Our target is DNA polymerase subunit beta from Nitrososphaerota, and the sequence may be one domain of it.

Target sequence: MARKTFIDLLIEGAEERSRFFRDFIKYAEKVKEIVKQRDPDARVMLFGSAVKGELRPDSDIDLLIITDIAEELDERIGLRMEVMKILGEGSPFEIHIVTAEEYEGWYRRFIDRFLEL

Starting binder, a minibinder of 86 residues: NKKKISKEDEEDIEELIEDAIEEIETMMKNAVPKLIKKLIKLLKSGEASIEDIIEYVKLYLKELASKVVAIVMKAFFKAIEIIENQ

Predicted starting complex, target first:
């Protein structure tokens, strides 16, 4: 008896999405590499609709960068510009750059599911 | 309000607000001179157009606003903790 379960349907849907998701993960991993060259203790994570399996062609892909380099606004802007260069101007990525204190103090409250890279 | 705010809690919340204001003031006091110095560097480099300078100011103000949000939200959640104390 080979009835498809709800879990089987989720796995099949996840596999199809996985091809799109792997492409975005490749870019996100590249961003992580650049960020970690500046700050080895930095954390990079995906959150929002991409992680929840709700990604659509017009969706934003939320990428969070947690690094204390961002304490200085000039450095935060420089990092953002570097990241945007990697991703390209038309990319669906929405880039969030915060310090560890900003993340723990309030930002984390708005993230329910995430994939830390 | 279903949960009464004690006089001590009001004073603690007022202190949180004053601390947040002071933190914002300190941040602005540091940030504005740094912005102006950066703009002067960009102008002197000869490599930045007027459009580039304006765009940098826009990005700087956006990130500055983001830090203000962080300060305000930190104070807000601390105040909520005081109100929900116990």
């Amino acid at each position: 008896m080979a009835r498809k379960t709800f879990i089987d349907l989720l796995i099949e849907g996840a596999e199809e999405r996985s091809r799109f998701f792997r492409d975005f993960i490749k870019y996100a991993e590249k961003v992580k590499e650049i960020v970690k060259q500046r700050d080895p203790d930095a954390r990079v994570m995906l959150f929002g609709s991409a992680v929840k399996g709700e990604l659509r062609p017009d969706s934003d892909i939320d990428l969070l960068i947690i690094t204390d380099i961002a304490e200085e606004l000039d450095e935060r802007i420089g990092l953002r510009m570097e990241v945007m260069k990697i991703l390209g101007e038309g990319s669906p990525f929405e880039i969030h750059i915060v310090t560890a204190e900003e993340y723990e103090g309030w930002y984390r409250r708005f993230i329910d599911r995430f994939l830390e890279l | 309000n279903k949960k009464k705010i004690s006089k001590e809690d009001e004073e603690d919340i007022e202190e949180l607000i004053e601390d947040a204001i002071e933190e914002i003031e300190t941040m602005m006091k540091n940030a504005v001179p740094k912005l102006i110095k950066k703009l002067i560097k960009l102008l002197k480099s000869g490599e930045a157009s007027i459009e580039d300078i304006i765009e940098y100011v826009k990005l700087y103000l956006k990130e500055l606003a983001s830090k203000v949000v962080a300060i305000v939200m930190k104070a807000f959640f601390k105040a909520i903790e005081i109100i929900e104390n116990q």

Every structure and every effect on binding in this talk was computed by a prediction model; none was measured in a laboratory.

## Candidate 1: I54->K + Y60->F + K67->M

For I54->K + Y60->F + K67->M, the predicted affinity was at parity with the current lead, which was still the starting design. All three positions lie on the binder's helix 2. The starting design had no docked arrangement reliable enough to read contacts from, but this candidate did. In its model, F60 rested against the target's L73 and I77, and M67 against L73 and R76, while K54 held nothing steadily. The new apolar contacts may have been offset elsewhere, but the model doesn't show where. The lead stayed as it was.

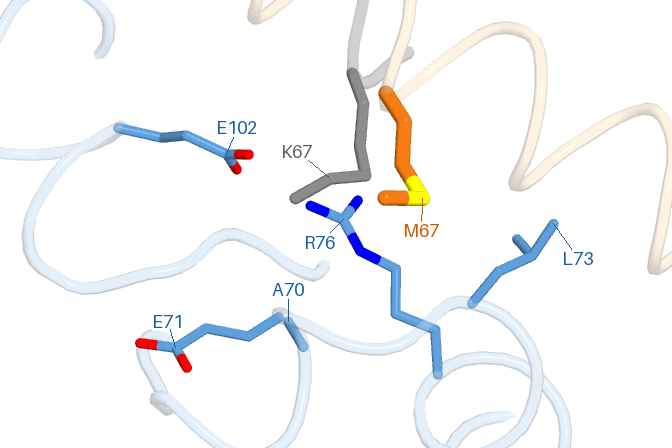
Close-up of K67->M, with the old side chain gray, the new one orange and the target's A70, E71, L73, R76 and E102 blue. Here and below, any dashes link polar atoms that lie close in one sampled model; only those that persist from model to model count as bonds in the text.

## Candidate 2: Y60->F + S66->Y + F77->E

Relative to the current lead, Y60->F + S66->Y + F77->E made the binder a poorer one by prediction. All three edits were again on helix 2, and neither model gave contacts we could trust. F60 had already appeared in a candidate that held level, so it was not the obvious suspect. The harshest change was at 77, where a large aromatic ring gave way to a negative charge, and that may have cost apolar contact. The three edits can't be separated here, and none was kept.

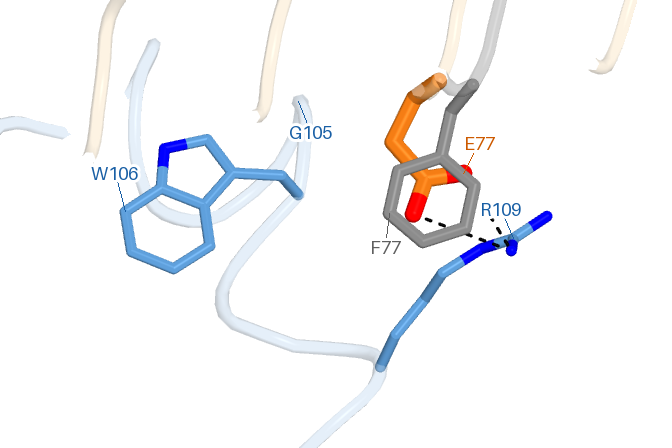
Close-up of F77->E, with the target's G105, W106 and R109.

## Candidate 3: K67->E + M73->F + F77->L

With K67->E + M73->F + F77->L, the binder was predicted to be likely looser than the current lead. The docking was again too uncertain to list contacts. E67 reversed a charge, F73 added a ring and L77 removed one. On charge alone, E67 might have suited the target's R76, which M67 had touched in the first candidate, so simple chemistry doesn't account for the result. The lead did not change.

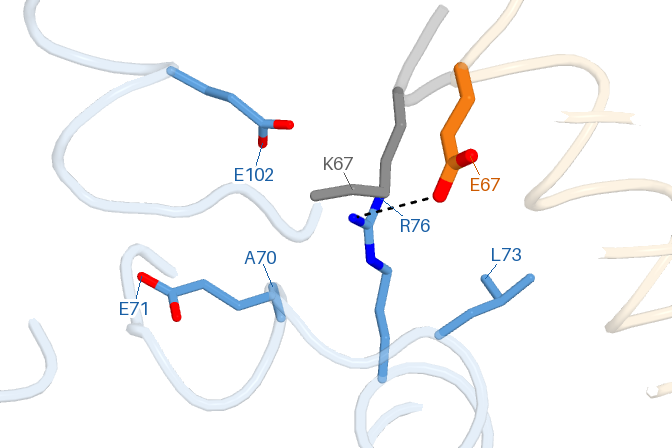
Close-up of K67->E, with the target's A70, E71, L73, R76 and E102.

## Candidate 4: A31->L + M73->L + F77->W

Upon A31->L + M73->L + F77->W, the complex was predicted to form less readily. Position 31 is on the binder's helix 1, the other two on helix 2. Every side chain stayed apolar, so lost greasiness is not the answer. Two of them grew, though: alanine to leucine, and phenylalanine to tryptophan. The extra bulk may have been hard to accommodate, but without a dependable pose that is only a guess. The starting design remained the lead.

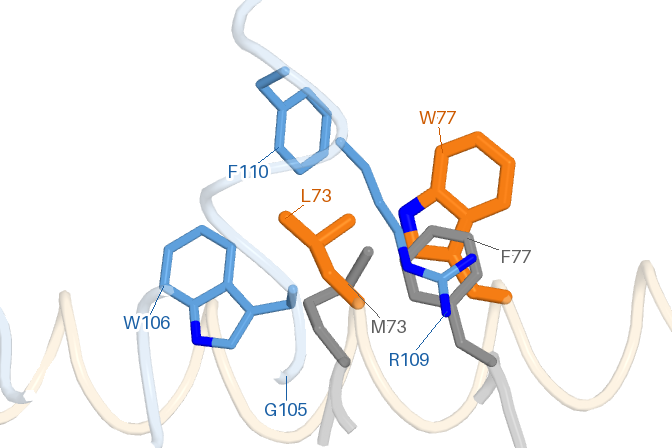
Close-up of F77->W and M73->L, with the target's G105, W106, R109 and F110.

## Candidate 5: A31->D + L59->Q + A70->R

For A31->D + L59->Q + A70->R, the model gave a predicted loss of affinity. Position 31 is on helix 1, while 59 and 70 are on helix 2. No contacts could be assigned with confidence before or after. Two small, neutral alanines had become charged side chains, one negative and one positive, and burying either charge would probably be costly. Whether one edit or all three did the damage is unknown. None was carried forward.

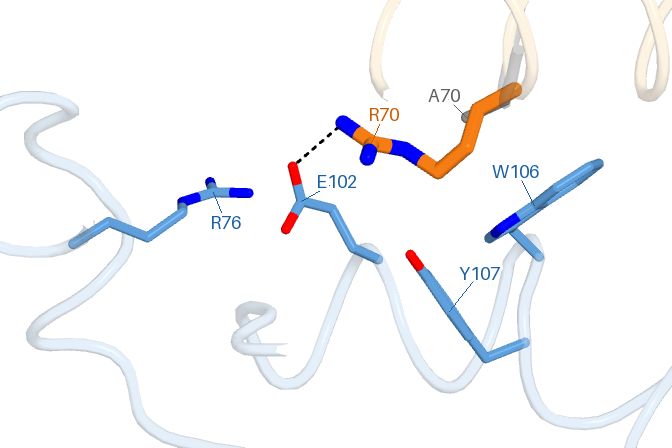
Close-up of A70->R, the old binder laid onto the new pose, with the target's R76, E102, W106 and Y107.

## Candidate 6: Y56->N + E63->Y + K67->H

Measured against the current lead, Y56->N + E63->Y + K67->H made a poorer binder in the prediction. These positions are spread along helix 2, and again there was no trustworthy pose to compare. The trio removed an aromatic ring at 56, a negative charge at 63 and a long, flexible side chain at 67. Losing the ring at 56 is one plausible cost, but the three edits came as a package. The lead was kept.

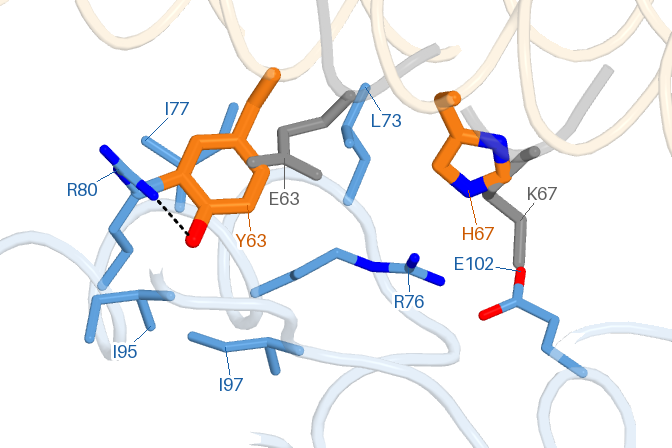
Close-up of E63->Y and K67->H, with the target's L73, R76, I77, R80, I95, I97 and E102.

## Candidate 7: Y60->F + K67->R + V69->I

The model's verdict on Y60->F + K67->R + V69->I was a binder likely looser than the current lead. On paper these were gentle changes, all on helix 2: F60 lost only a hydroxyl, R67 kept its positive charge, and I69 was slightly larger than valine. With no reliable contacts on either side, nothing in the models explains the drop. It does show that conservative edits are not automatically safe. The starting design was still the lead.

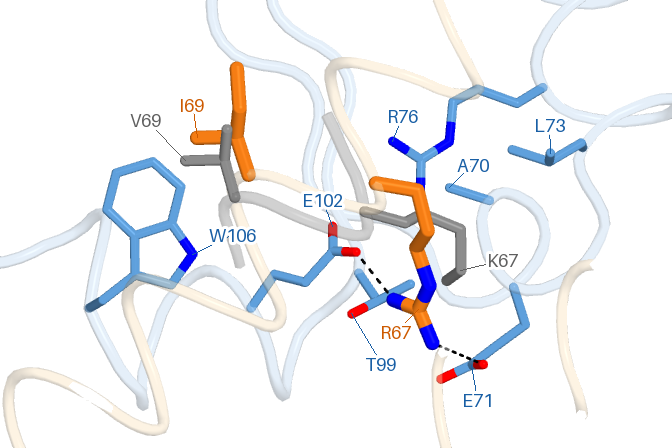
Close-up of K67->R and V69->I, with the target's A70, E71, L73, R76, T99, E102 and W106.

## Candidate 8: F77->E

Upon F77->E alone, the complex was predicted to form less readily. This edit had been seen before in company; here it stood by itself, so the predicted loss belongs to it. No firm contacts were available, but the chemistry is stark: a large, apolar ring on helix 2 was replaced by a smaller, negatively charged side chain. The likeliest reading is that position 77 needs apolar surface. F77 stayed in the lead.

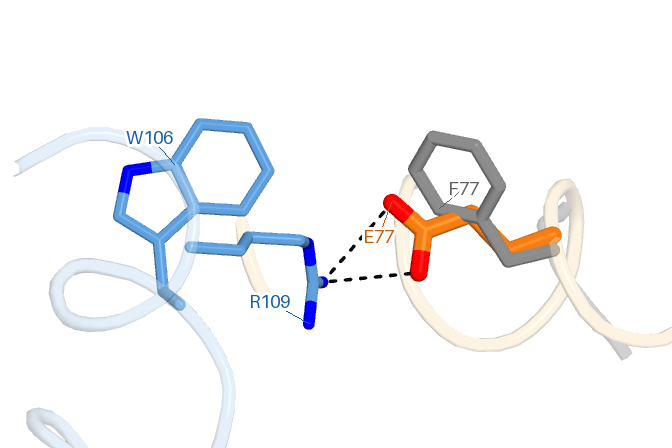
Close-up of F77->E, the old binder laid onto the new pose, with the target's W106 and R109.

## Candidate 9: Y60->F + K67->M + K74->I

For Y60->F + K67->M + K74->I, the model predicted a gain in affinity, and all three edits were carried into a new lead. Its pose was clear enough to read. F60 met the target's L73 and I77, and M67 met L73 and R76, as in the first candidate. New here was I74, lying against G105 and W106. An apolar side chain probably suits W106 better than a charged lysine does. That points towards I74, but the first candidate had also carried I54->K, so the comparison isn't clean.

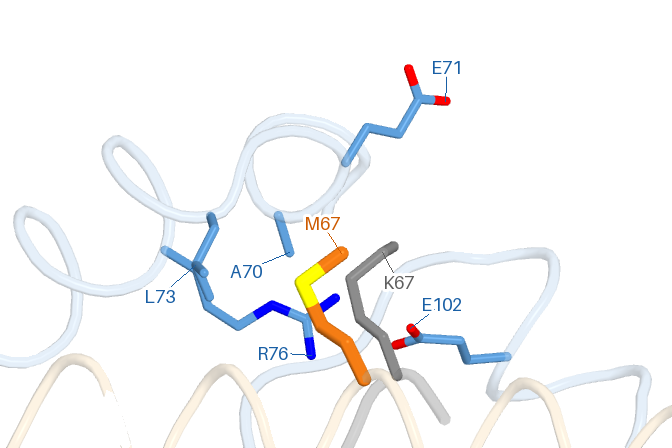
Close-up of K67->M, with the target's A70, E71, L73, R76 and E102.

## Candidate 10: L64->M

Relative to the current lead, L64->M made an equivalent binder, again by prediction. On helix 2, L64 had touched the target's L73, and M64 did the same. Both side chains are apolar and similar in size, which probably explains the tie. Nearby, the binder's K62 lost its contact with the target's R80, apparently at little cost. L64 stayed.

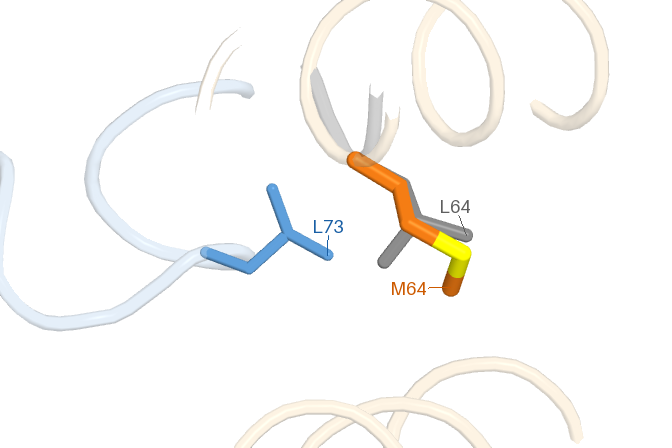
Close-up of L64->M, with the target's L73.

## Candidate 11: K34->R + E63->Y + E81->F

With K34->R + E63->Y + E81->F, the binder was predicted to be likely much looser than the current lead. In the lead's model, helix 1's K34 formed salt bridges with the target's E72 and D74. On helix 2, E63 lay against L73, R76, I77 and R80 with a salt bridge to R80, and E81 paired with R109. The candidate had no dependable pose at all. R34 kept its positive charge, but two negative charges facing target arginines had gone, a likely though unseparated cause. The lead held.

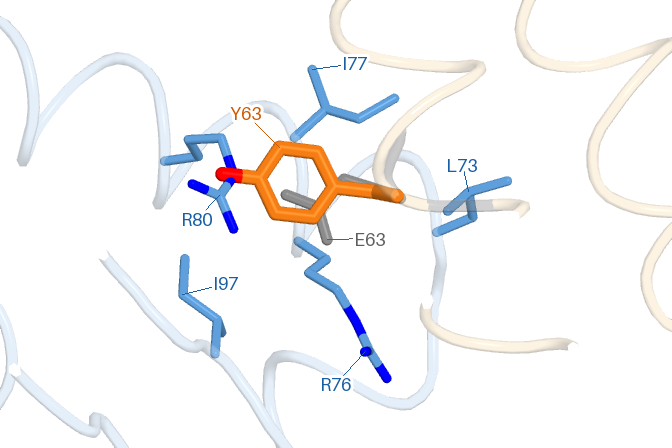
Close-up of E63->Y, the variant laid onto the earlier design's pose, with the target's L73, R76, I77, R80 and I97.

## Candidate 12: Y56->S + E63->Q + M67->Q

Upon Y56->S + E63->Q + M67->Q, the complex was predicted to form far less readily. All three helix 2 residues had been working in the lead's model: Y56 against the target's I77 and M81, E63 against its arginines and their neighbours, and M67 against L73 and R76. Afterwards the pose was no longer reliable. The edits removed a ring, a charge and an apolar chain together, so a combined loss of contact seems likely. No single edit can be blamed, and none was kept.

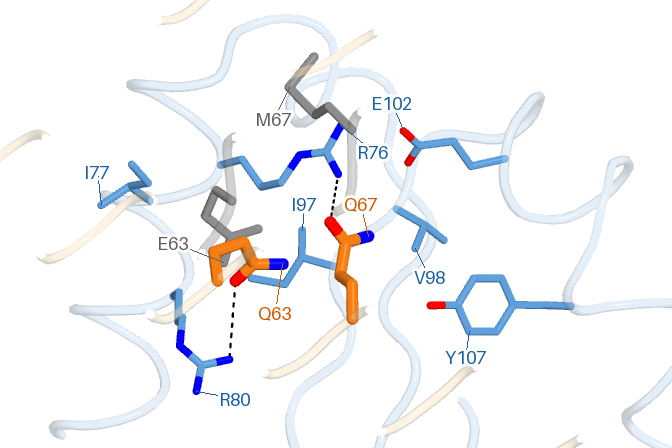
Close-up of E63->Q and M67->Q, with the target's R76, I77, R80, I97, V98, E102 and Y107.

## Candidate 13: E63->Q + F77->M + E81->R

For E63->Q + F77->M + E81->R, the predicted loss of affinity was large. F77 had been nestled against the target's W106, R109 and F110, while E63 and E81 had paired with R80 and R109. None of this survived in a pose worth trusting. Q63 is neutral, and R81 would bring a positive charge towards the positive R109, so poorer charge matching is a fair inference. M77 also gave up the aromatic ring. The lead was unchanged.

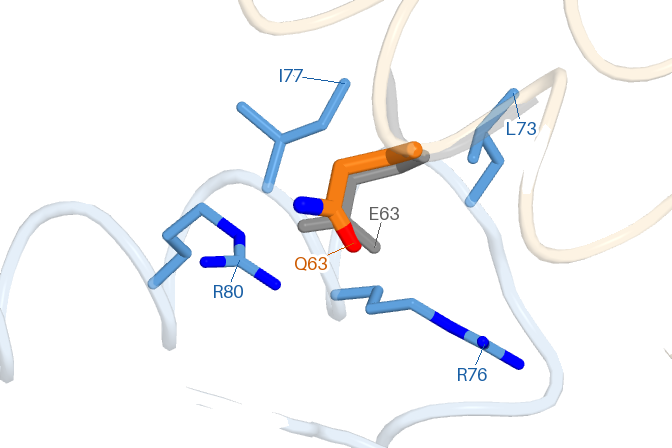
Close-up of E63->Q, the variant laid onto the earlier design's pose, with the target's L73, R76, I77 and R80.

## Candidate 14: E10->K + L59->T + A70->S

Set against the current lead, E10->K + L59->T + A70->S made a better binder by prediction, and all three edits were carried forward. Helix 1's position 10 had no steady contact before or after. On helix 2, T59 kept the target's I77 and M81 and added R80. S70 kept E102 and W106 and gained hydrogen bonds to both, which may have helped. There were losses too: K34's salt bridges with E72 and D74, and A31's contact with L73. The edits' separate shares are unknown.

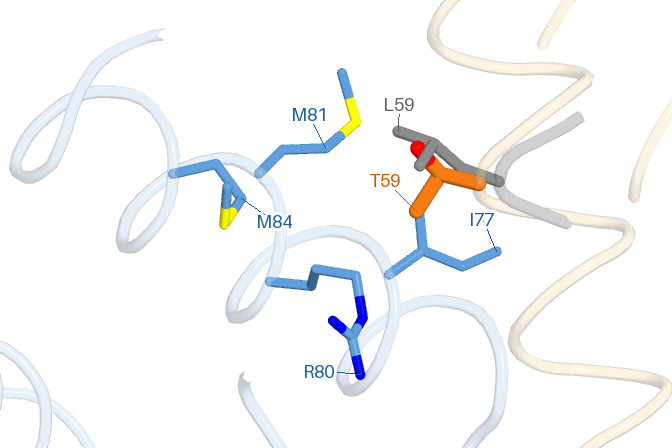
Close-up of L59->T, with the target's I77, R80, M81 and M84.

## Candidate 15: K62->I

With K62->I, the binder was predicted to be likely tighter than the current lead, and since the edit came alone, the gain is its own. K62, on helix 2, had no steady contact; I62 lay against the target's R80. The neighbouring E63 added a salt bridge with R76 to the one it had with R80, while E81 lost its pairing with R109. Removing a positive charge from an arginine-rich patch probably helped. I62 joined the lead.

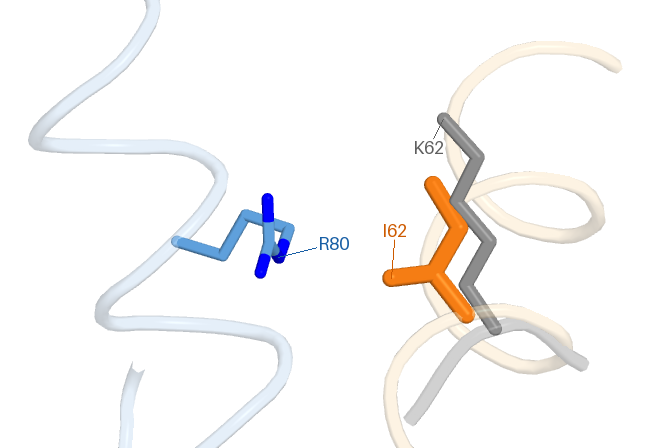
Close-up of K62->I, with the target's R80.

## Candidate 16: T59->D + E63->V + S70->D

Upon T59->D + E63->V + S70->D, the complex was predicted to form far less readily. D59 gained a salt bridge with the target's R80 but lost I77. V63 still touched R76, I77 and R80, without either salt bridge. D70 kept a hydrogen bond to W106, yet its negative charge now sat close to the target's E102. That repulsion, together with E63's missing charge, is a likely cause, though the shares can't be divided. All three edits were dropped.

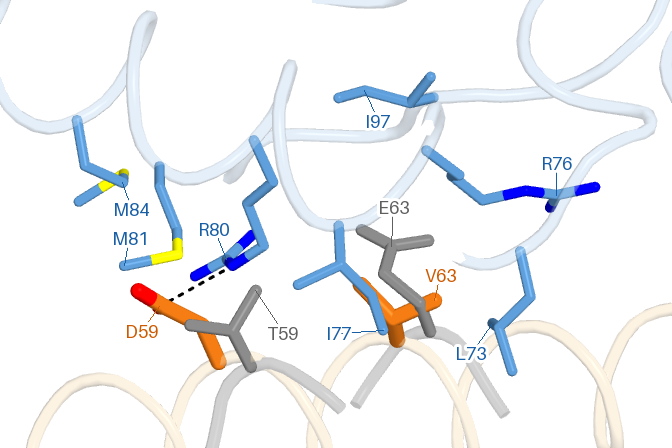
Close-up of E63->V and T59->D, with the target's L73, R76, I77, R80, M81, M84 and I97.

## The final design

The best design overall was therefore the lead from candidate 15, predicted to bind far better than the starting design. It carried E10->K, L59->T, Y60->F, K62->I, K67->M, A70->S and K74->I.

Final binder: NKKKISKEDKEDIEELIEDAIEEIETMMKNAVPKLIKKLIKLLKSGEASIEDIIEYVKTFLIELASMVVSIVMIAFFKAIEIIENQ

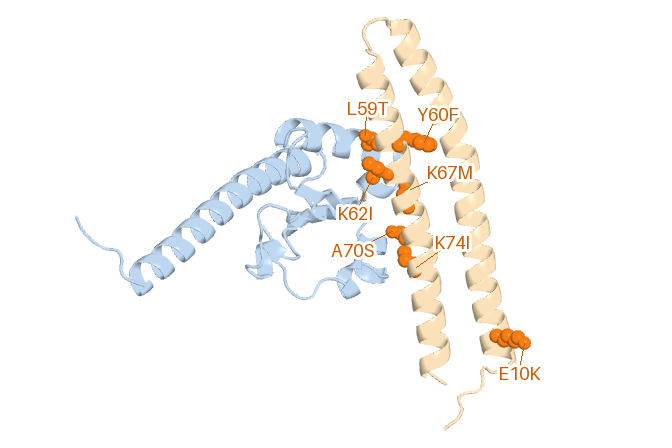
The whole final complex, target pale blue and binder pale orange, with the side chains that differ from the start as orange spheres.

## What this target wants from a binder

The predictions favored one long helix, the binder's helix 2, laid across two patches of the target.

The first patch is L73, I77 and M81, with R76 and R80 alongside. It favored apolar or aromatic side chains at 56, 60 and 67, and a negative charge at 63. Every replacement of E63, whether Y, Q or V, came with a predicted loss, though always in company. At 67, methionine appeared in the gains, while E, H, R and Q appeared only in losing groups. At 62, isoleucine beat lysine on its own. At 59, threonine did well in a group, while Q and D did not.

The second patch is W106, G105, R109 and F110, with E101 and E102 nearby. It favored phenylalanine at 77: glutamate was worse there by itself, and L, W and M fared badly in groups. Isoleucine at 74 looked helpful, though not proven alone. At 70, a small side chain such as serine seemed best, and the predictions advise against a negative charge facing E102.

Some contacts mattered less than they looked. The salt bridges from K34 and E81 each vanished from a model that was nonetheless predicted to be better. What to avoid, then, is trading helix 2's apolar face for polar or charged groups, adding positive charge beside the target's arginines, or giving up E63.